# Tuning a minibinder against rat TIFA, mutation by mutation

The target was rat TRAF-interacting protein with FHA domain-containing protein A (TIFA), an adaptor in innate immune signalling. The site consisted mostly of loops beside a short stretch of strand, and the binder was a helical miniprotein of 71 residues. Every structure and binding effect described here was computed, not measured.

Target sequence: MSTFEDADTEETVTCLQMTIYHPGQLQSGIFKSIRFCSKEKFPSIEVVKFGRNSNMCQYTFQDKQVSRVQFALQPFKQFNSSVLSFEIKNMSKKTSLMVDNQELGYLNKMDLPYKCMLRFGEYQFLLQKEDGESVESFETQFILSPRPLLQENNWPTQSPIPEDGVYSSYFTHRSSPAEMDENEL

Starting binder: SIFDFFRDNYAGAETAEERIMWLNFLIELVEDPGIAAGFRRMIREGEDLDEIFRLQIEALKEQERRREANQ

Predicted structure:
Amino acid sequence: MSTFEDADTEETVTCLQMTIYHPGQLQSGIFKSIRFCSKEKFPSIEVVKFGRNSNMCQYTFQDKQVSRVQFALQPFKQFNSSVLSFEIKNMSKKTSLMVDNQELGYLNKMDLPYKCMLRFGEYQFLLQKEDGESVESFETQFILSPRPLLQENNWPTQSPIPEDGVYSSYFTHRSSPAEMDENEL
Amino acid sequence: SIFDFFRDNYAGAETAEERIMWLNFLIELVEDPGIAAGFRRMIREGEDLDEIFRLQIEALKEQERRREANQ
């Protein structure tokens, strides 16, 4: 029989808070599989993958415009660091992954900043890392934003004109049709 | 539907903090600033969170009906 009480000297763990927005988030069911607000814990050896395929990804979006694996977060400990770091890697041939002003093509990667904006297609993620004392595990937390995350002072309102002429603006948000590249299926 | 989305997420919340997060999210969708302020006051004054949620859903449904009628 295990003990009734352990001496509990808990170390804090690193938390990746991901505030997310998509213009269709309420109507399209794309976040149906995402649990918001609650924290989910992972061992630090876990690669967290995001995409459409639930067998390959820890987090899935129900959206045909998203690649089977869209991007991945790989935890690691730098040589001289006492905190957990993360590498972000674009896994999609269909879309570039913007990390702030850095564009990542297919299989390109970079160290994740403490705070950054990820963008691919119409998705916006504000990632914020809070360091923890433990390097053995980490947590994720999703927050849904009711508004676009980058509306102020730098958002270009002019996107390329879509091939079918005029996008509807009846939702006051611009959306681009996702291109289905048959060569990538 | 969007209302099923909110109902599922609110019902799945395990803490008052999580429920309040959803209540605050729904307030941001309320177009009438007086109604939104009323909901903020109800949260601040510690009124029943489940009742606030029900009222928010009713307000948003009425807001949608009025938008459609005024097209």

On the binder's first helix, I2, F5 and F6 gathered around target L26. On its second, E18 and M21 lay against target C37, W22 and F25 met target L144 and its surroundings, and E28 paired with target R147. Between the helices, binder E14 formed a salt bridge with target R35. All mutations below were in the binder, each made on the best design so far, which I call the template.

## Trial 1: F25I

F25, on helix 2, rested against target L26, L144, S145 and P146. With isoleucine there, the binder was predicted to bind far more weakly than the template.

I25 kept all but the S145 contact, and the pose shifted. Binder L29 gained target L26, while I2 lost target Q27 and F5 lost target L144. A short, branched side chain probably could not fill the space of the flat ring.

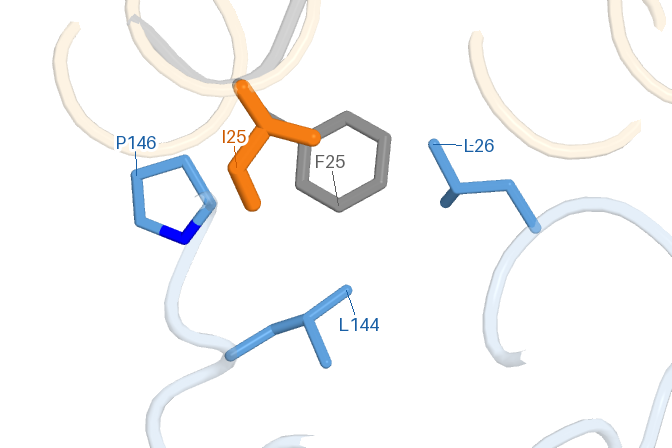
F25I beside target L26, L144 and P146, with the old side chain in gray, the new one in orange and target residues in blue. These views use one predicted model apiece and draw its polar contacts as dashes; the text goes by what most predictions agree on, which may be fewer bonds.

## Trial 2: F6W

This mutation enlarged the helix 1 ring of F6, which leaned on target L26. F6W was computed to be strongly unfavorable for binding.

The variant could not be placed reliably on the target. The indole may have been too bulky, although there were no contacts to confirm that.

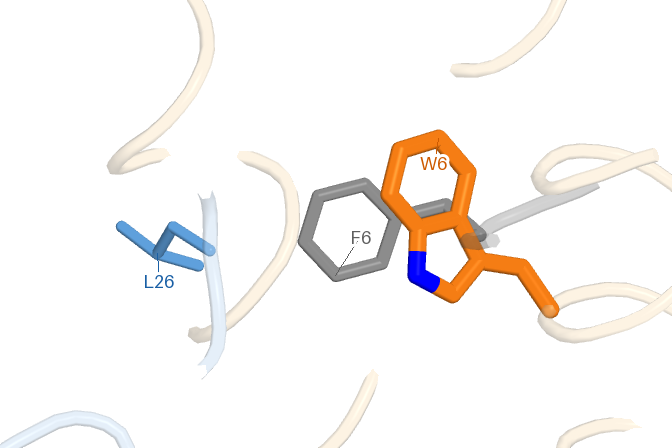
F6W next to target L26.

## Trial 3: F5R

F5, on helix 1, spanned two target leucines, L26 and L144. The F5R variant was expected to bind less avidly than the template.

R5 lay along target L26 and Q27 and hydrogen-bonded to their backbone, but gave up L144. Binder I2 also lost target Q27, and E18 lost target C37. The new hydrogen bonds apparently did not repay the loss of a hydrophobic bridge.

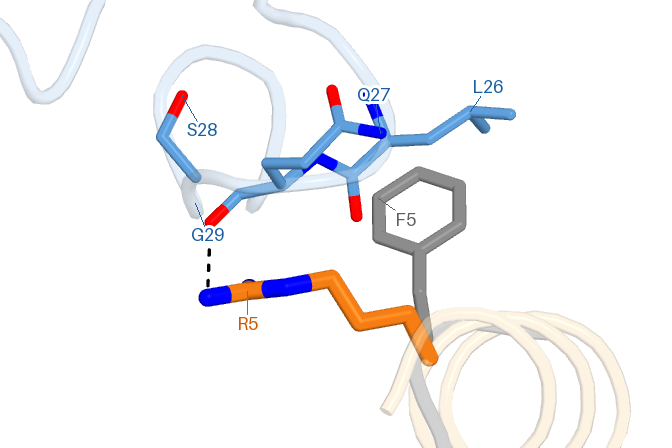
F5R with target L26, Q27, S28 and G29.

## Trial 4: E28Q/L29G

On helix 2, E28 touched target P146 and formed a salt bridge with R147, while its neighbor L29 only grazed target L26 and P146. The computed verdict on E28Q/L29G was highly detrimental.

No dependable pose emerged. Glutamine removed a charge and glycine tends to destabilize helices, so either could have been responsible.

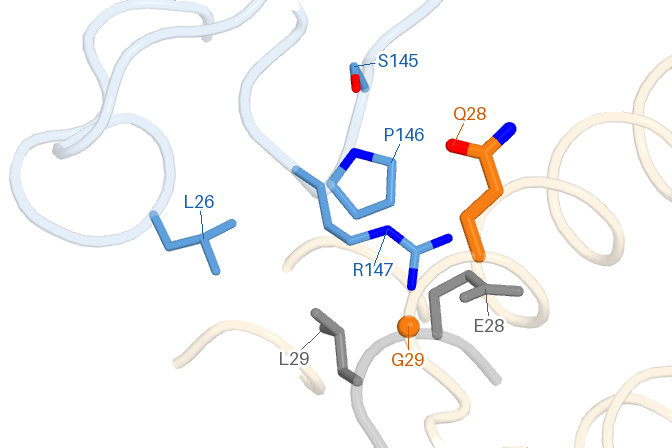
E28Q/L29G near target L26, S145, P146 and R147.

## Trial 5: I2Y

I2, at the start of helix 1, contacted target L26 and Q27. The I2Y change was predicted to be roughly neutral for binding, and the template was kept.

Y2 retained target L26 but not Q27. The end of the helix seemed to have room for a ring without profiting from one.

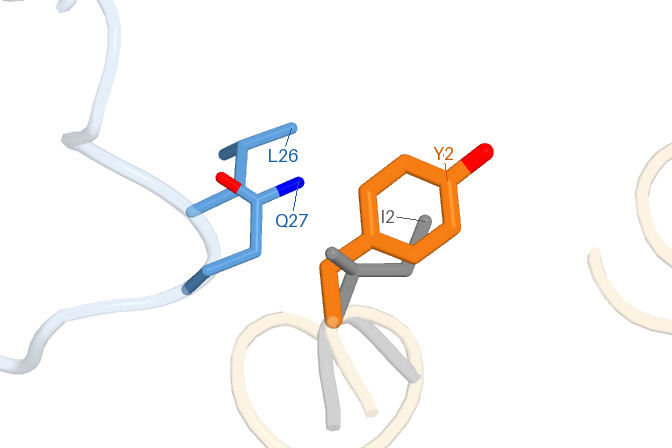
I2Y alongside target L26 and Q27.

## Trial 6: F6Y/E18K

This pair added a hydroxyl to F6, which sat on target L26, and reversed the charge of E18, which met target C37 from helix 2. Binding was modelled for F6Y/E18K, which hurt it badly.

The binder's position was left uncertain. Burying a hydroxyl can be costly, and lysine may have been unwelcome near target K39, but the two effects were not separated.

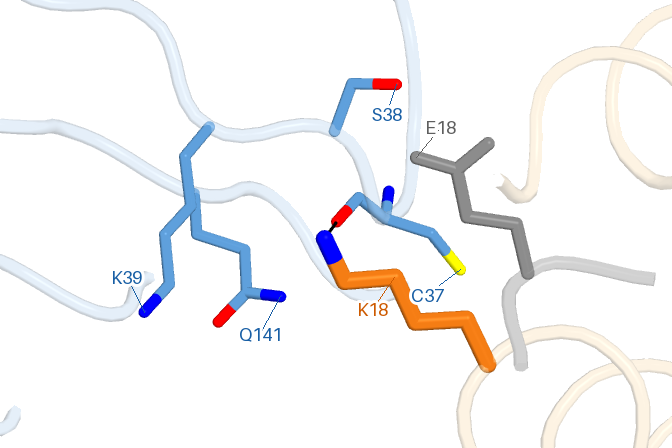
E18K with target C37, S38, K39 and Q141.

## Trial 7: F25Y

Here a hydroxyl went onto F25, the ring covering target L26, L144, S145 and P146. This binder was predicted to bind much more weakly than the template.

It produced no trustworthy complex. Since only one oxygen was added, a reasonable inference was that the ring's tip had little tolerance for extra length or polarity.

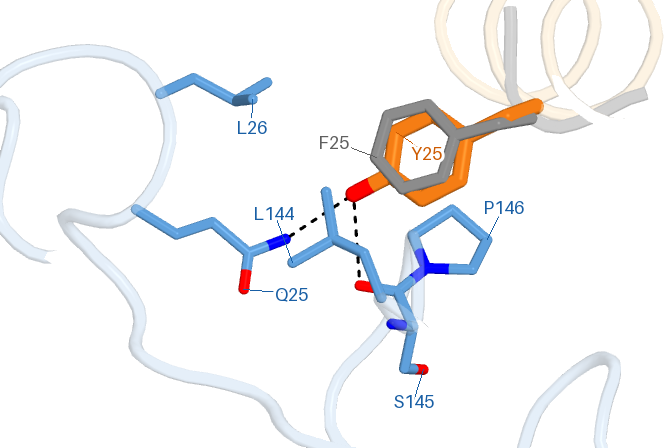
F25Y among target Q25, L26, L144, S145 and P146.

## Trial 8: I2A

Alanine trimmed I2, which touched target L26 and Q27, to a methyl group. I2A was computed to be favorable for binding, and this variant became the template.

A2 still reached target L26, lost Q27, and the pose shifted. Alanine suits helices and may have let the binder settle differently. Simple relief of crowding was a poor explanation, because the larger tyrosine had been tolerated.

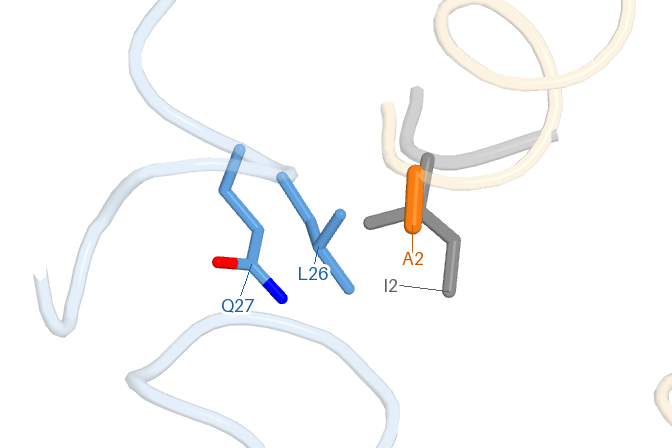
I2A beside target L26 and Q27.

## Trial 9: E28Q/Q71L

In the new template, E28 still met target P146 and paired with R147, whereas Q71, the binder's last residue, had no lasting target contact. The E28Q/Q71L variant was expected to bind far less avidly than the template.

In a shifted pose, Q28 kept target P146 and hydrogen-bonded to R147. Trading a salt bridge for a neutral hydrogen bond was the likelier cause, consistent with trial 4, though E28Q was never tested alone.

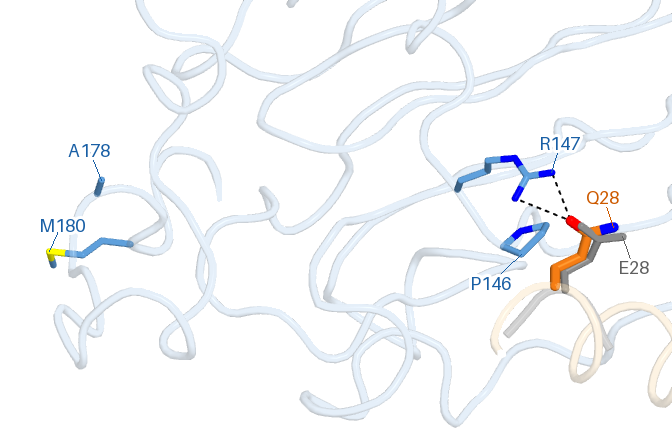
E28Q with target P146, R147, A178 and M180.

## Trial 10: A2N/E17D

A2 sat against target L26, and E17, on helix 2, only brushed target C37. For A2N/E17D, the predicted verdict was severely detrimental.

Both new residues kept those contacts, yet the binder adopted a different pose, so the local contacts did not explain the result. Asparagine and aspartate are both poorer helix formers than the residues they replaced, which may have mattered.

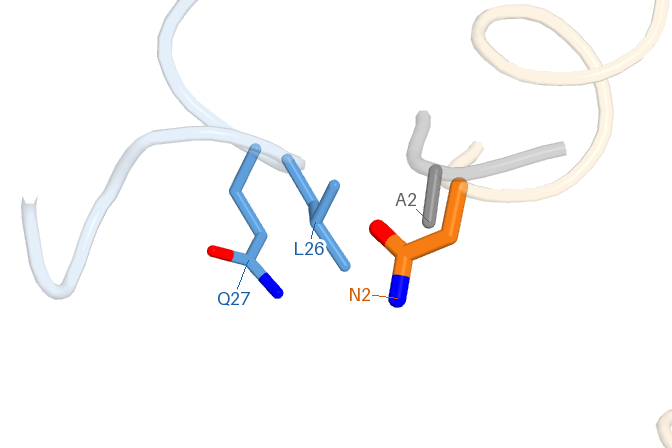
A2N near target L26 and Q27.

## Trial 11: F25Y/E64Q

F25 still covered target L26, L144, S145 and P146, while E64, on helix 4, had no consistent partner on the target. The F25Y/E64Q change greatly hurt predicted binding.

The pose shifted, with Y25 hydrogen-bonding to target Q25 and leaving L26 while keeping its other contacts. Binder Q64 just skimmed target L185. Tyrosine was the probable culprit given trial 7, and once again a new hydrogen bond did not mean a better design.

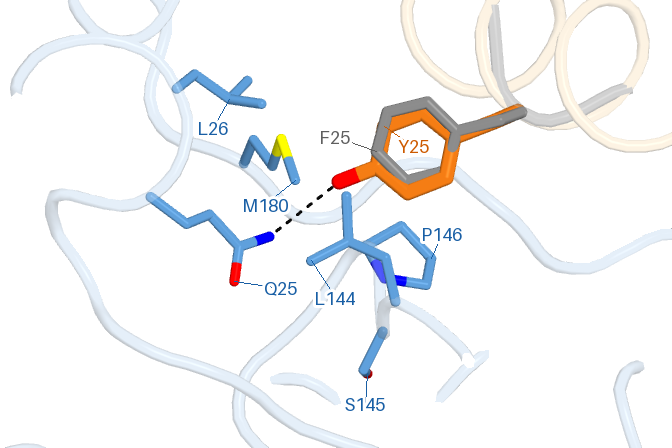
F25Y with target Q25, L26, L144, S145, P146 and M180.

## Trial 12: A13L/L29F

A13, in the loop after helix 1, made only glancing contact with target R35, and L29, on helix 2, had no stable target contact in this template. Binding was modelled for A13L/L29F, which helped it. Both mutations joined I2A in the template.

L13 now lay against target R35 and C37, and F29 bridged target L26 and P146. As the pose shifted, binder F5 gained target F31 and F36, and binder N9 hydrogen-bonded to the F36 backbone. Binder E14 and E18 both lost salt bridges to target R35. Broader hydrophobic coverage plausibly outweighed those ion pairs, but neither mutation could be credited alone.

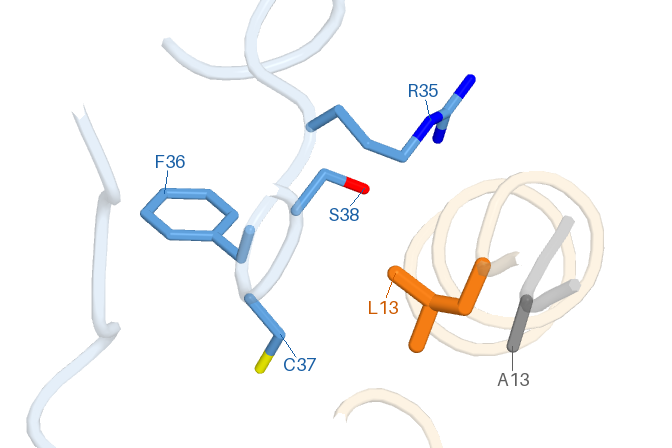
A13L beside target R35, F36, C37 and S38.

## Trial 13: G12Y/F29A

G12, at the end of helix 1, lightly touched target R35 and S38, while F29 linked target L26 and P146. Carrying G12Y/F29A, the binder was predicted to bind far more weakly than the template.

No convincing pose was found. Alanine was probably too short to span the same gap, and tyrosine may also have disturbed the turn out of the helix, where glycine often fits best.

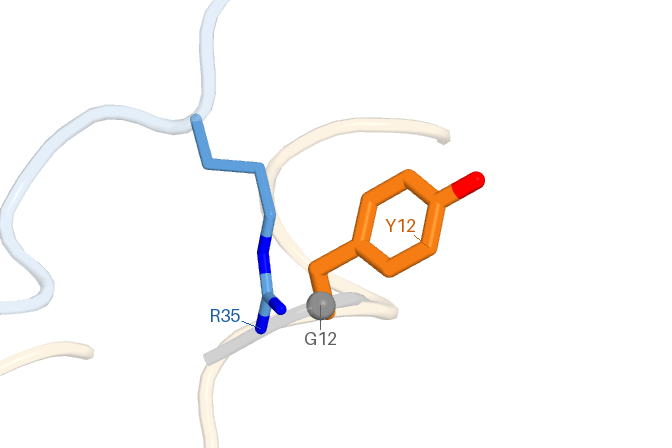
G12Y next to target R35.

## Trial 14: S1H/F6E

The binder's first residue, S1, grazed target L26, and F6 rested on that same leucine. S1H/F6E was computed to be unfavorable for binding.

H1 made no persistent contact and E6 scarcely reached target L26. Binder A2 also lost that leucine, although F25 regained it. A carboxylate was probably a poor cover for such a nonpolar side chain, with histidine's share unknown.

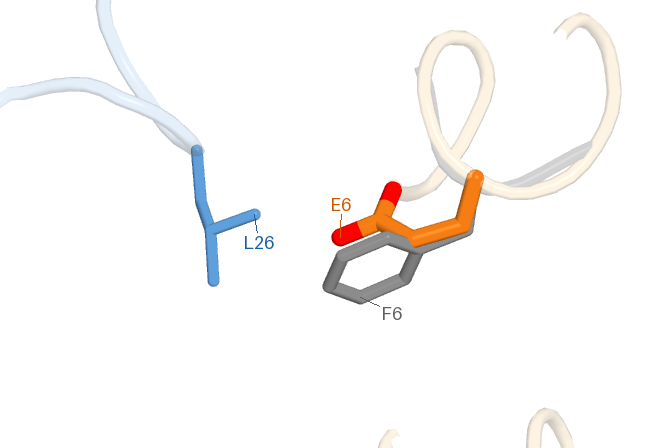
F6E alongside target L26.

## Trial 15: G12Q/F29W

These mutations enlarged G12, at the fringe of target R35 and S38, and F29, seated on target L26 and P146. The G12Q/F29W variant was expected to bind less avidly than the template.

W29 kept both partners and Q12 settled against target R35, but binder L13 lost target R35 and C37. Glutamine may have displaced its neighbor, or the larger ring may have fitted less well.

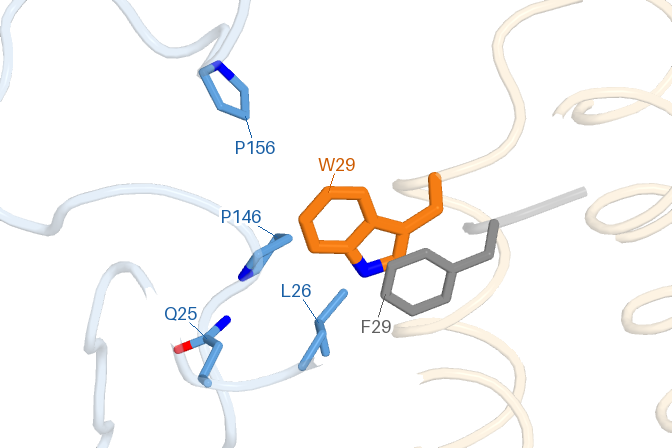
F29W with target Q25, L26, P146 and P156.

## Trial 16: F6W/D8E

On helix 1, F6 contacted target L26, and D8 hydrogen-bonded through its own backbone to target R35. The modelled verdict on F6W/D8E was strongly detrimental.

Both interactions survived, but binder L13 lost target C37 and M21 lost target I143. Tryptophan was the main suspect after trial 2, perhaps because accommodating it loosened packing elsewhere.

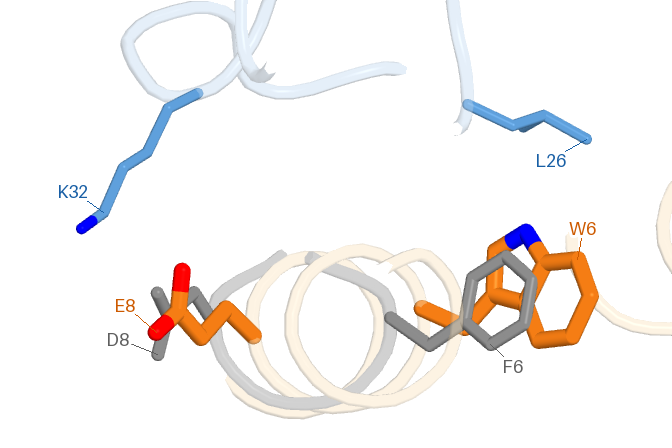
F6W/D8E near target L26 and K32.

## Trial 17: F5Q/D8Y

By now F5 was nestled among target L26, F31, F36 and L144, and the D8 backbone bonded to target R35. The F5Q/D8Y change sharply hurt predicted binding.

The complex could not be modelled with confidence. Placing a polar amide in that hydrophobic cluster was the likely problem, in line with F5R, although D8Y could have contributed.

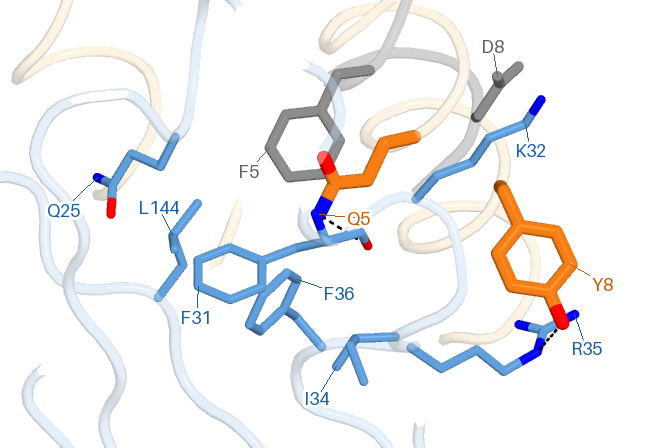
F5Q/D8Y among target residues including F31, R35, F36 and L144.

## Trial 18: L13E/F29R

Charges replaced L13, which lay on target R35 and C37, and F29, which lay on target L26 and P146. Binding was computed for L13E/F29R, which hurt it severely.

There was no reliable pose to inspect. Although glutamate could in principle pair with target R35, losing nonpolar packing at one or both positions probably mattered more.

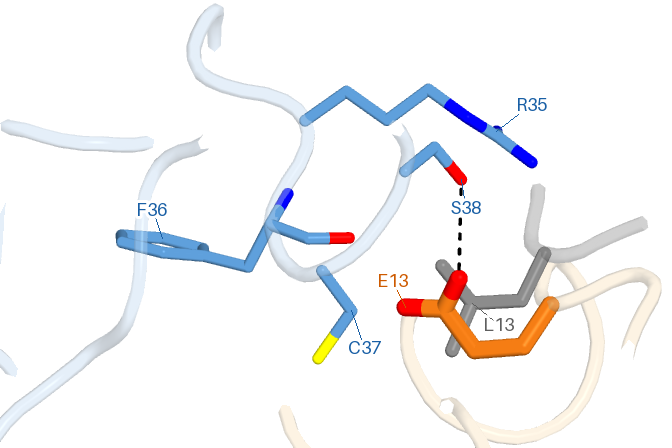
L13E with target R35, F36, C37 and S38.

## The best design and what this target wants

The best design was I2A/A13L/L29F, reached in trial 12. It was predicted to bind far better than the starting binder, with a confidently modelled interface.

Final binder: SAFDFFRDNYAGLETAEERIMWLNFLIEFVEDPGIAAGFRRMIREGEDLDEIFRLQIEALKEQERRREANQ

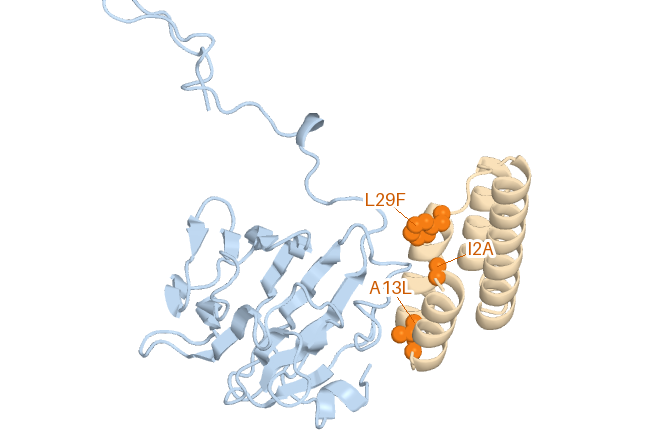
The whole final complex, with the target in pale blue, the binder in pale orange and the I2A, A13L and L29F side chains as orange spheres.

The predictions favored a hydrophobic face over target L26, F36, L144 and P146, carried by phenylalanines at binder positions 5, 6, 25 and 29. Single mutations supported the first three, whereas position 29 was only changed in pairs. Binder W22 and M21 extended that face toward target C37, and N9 bonded to the target F36 backbone, but none of these was varied.

Around the edges, the predictions preferred alanine at binder position 2. On the evidence of paired mutations, they also favored leucine at 13 against target R35 and C37, and glutamate at 28 opposite target R147. Salt bridges to target R35 appeared more expendable, and no variant that replaced binder G12 or E18 matched its template.

What the predictions argued against was altering the four phenylalanines: every variant that made one smaller, larger, more polar or charged fared worse, even when it gained hydrogen bonds. They favored keeping those rings and extending well-fitted nonpolar contact beside them.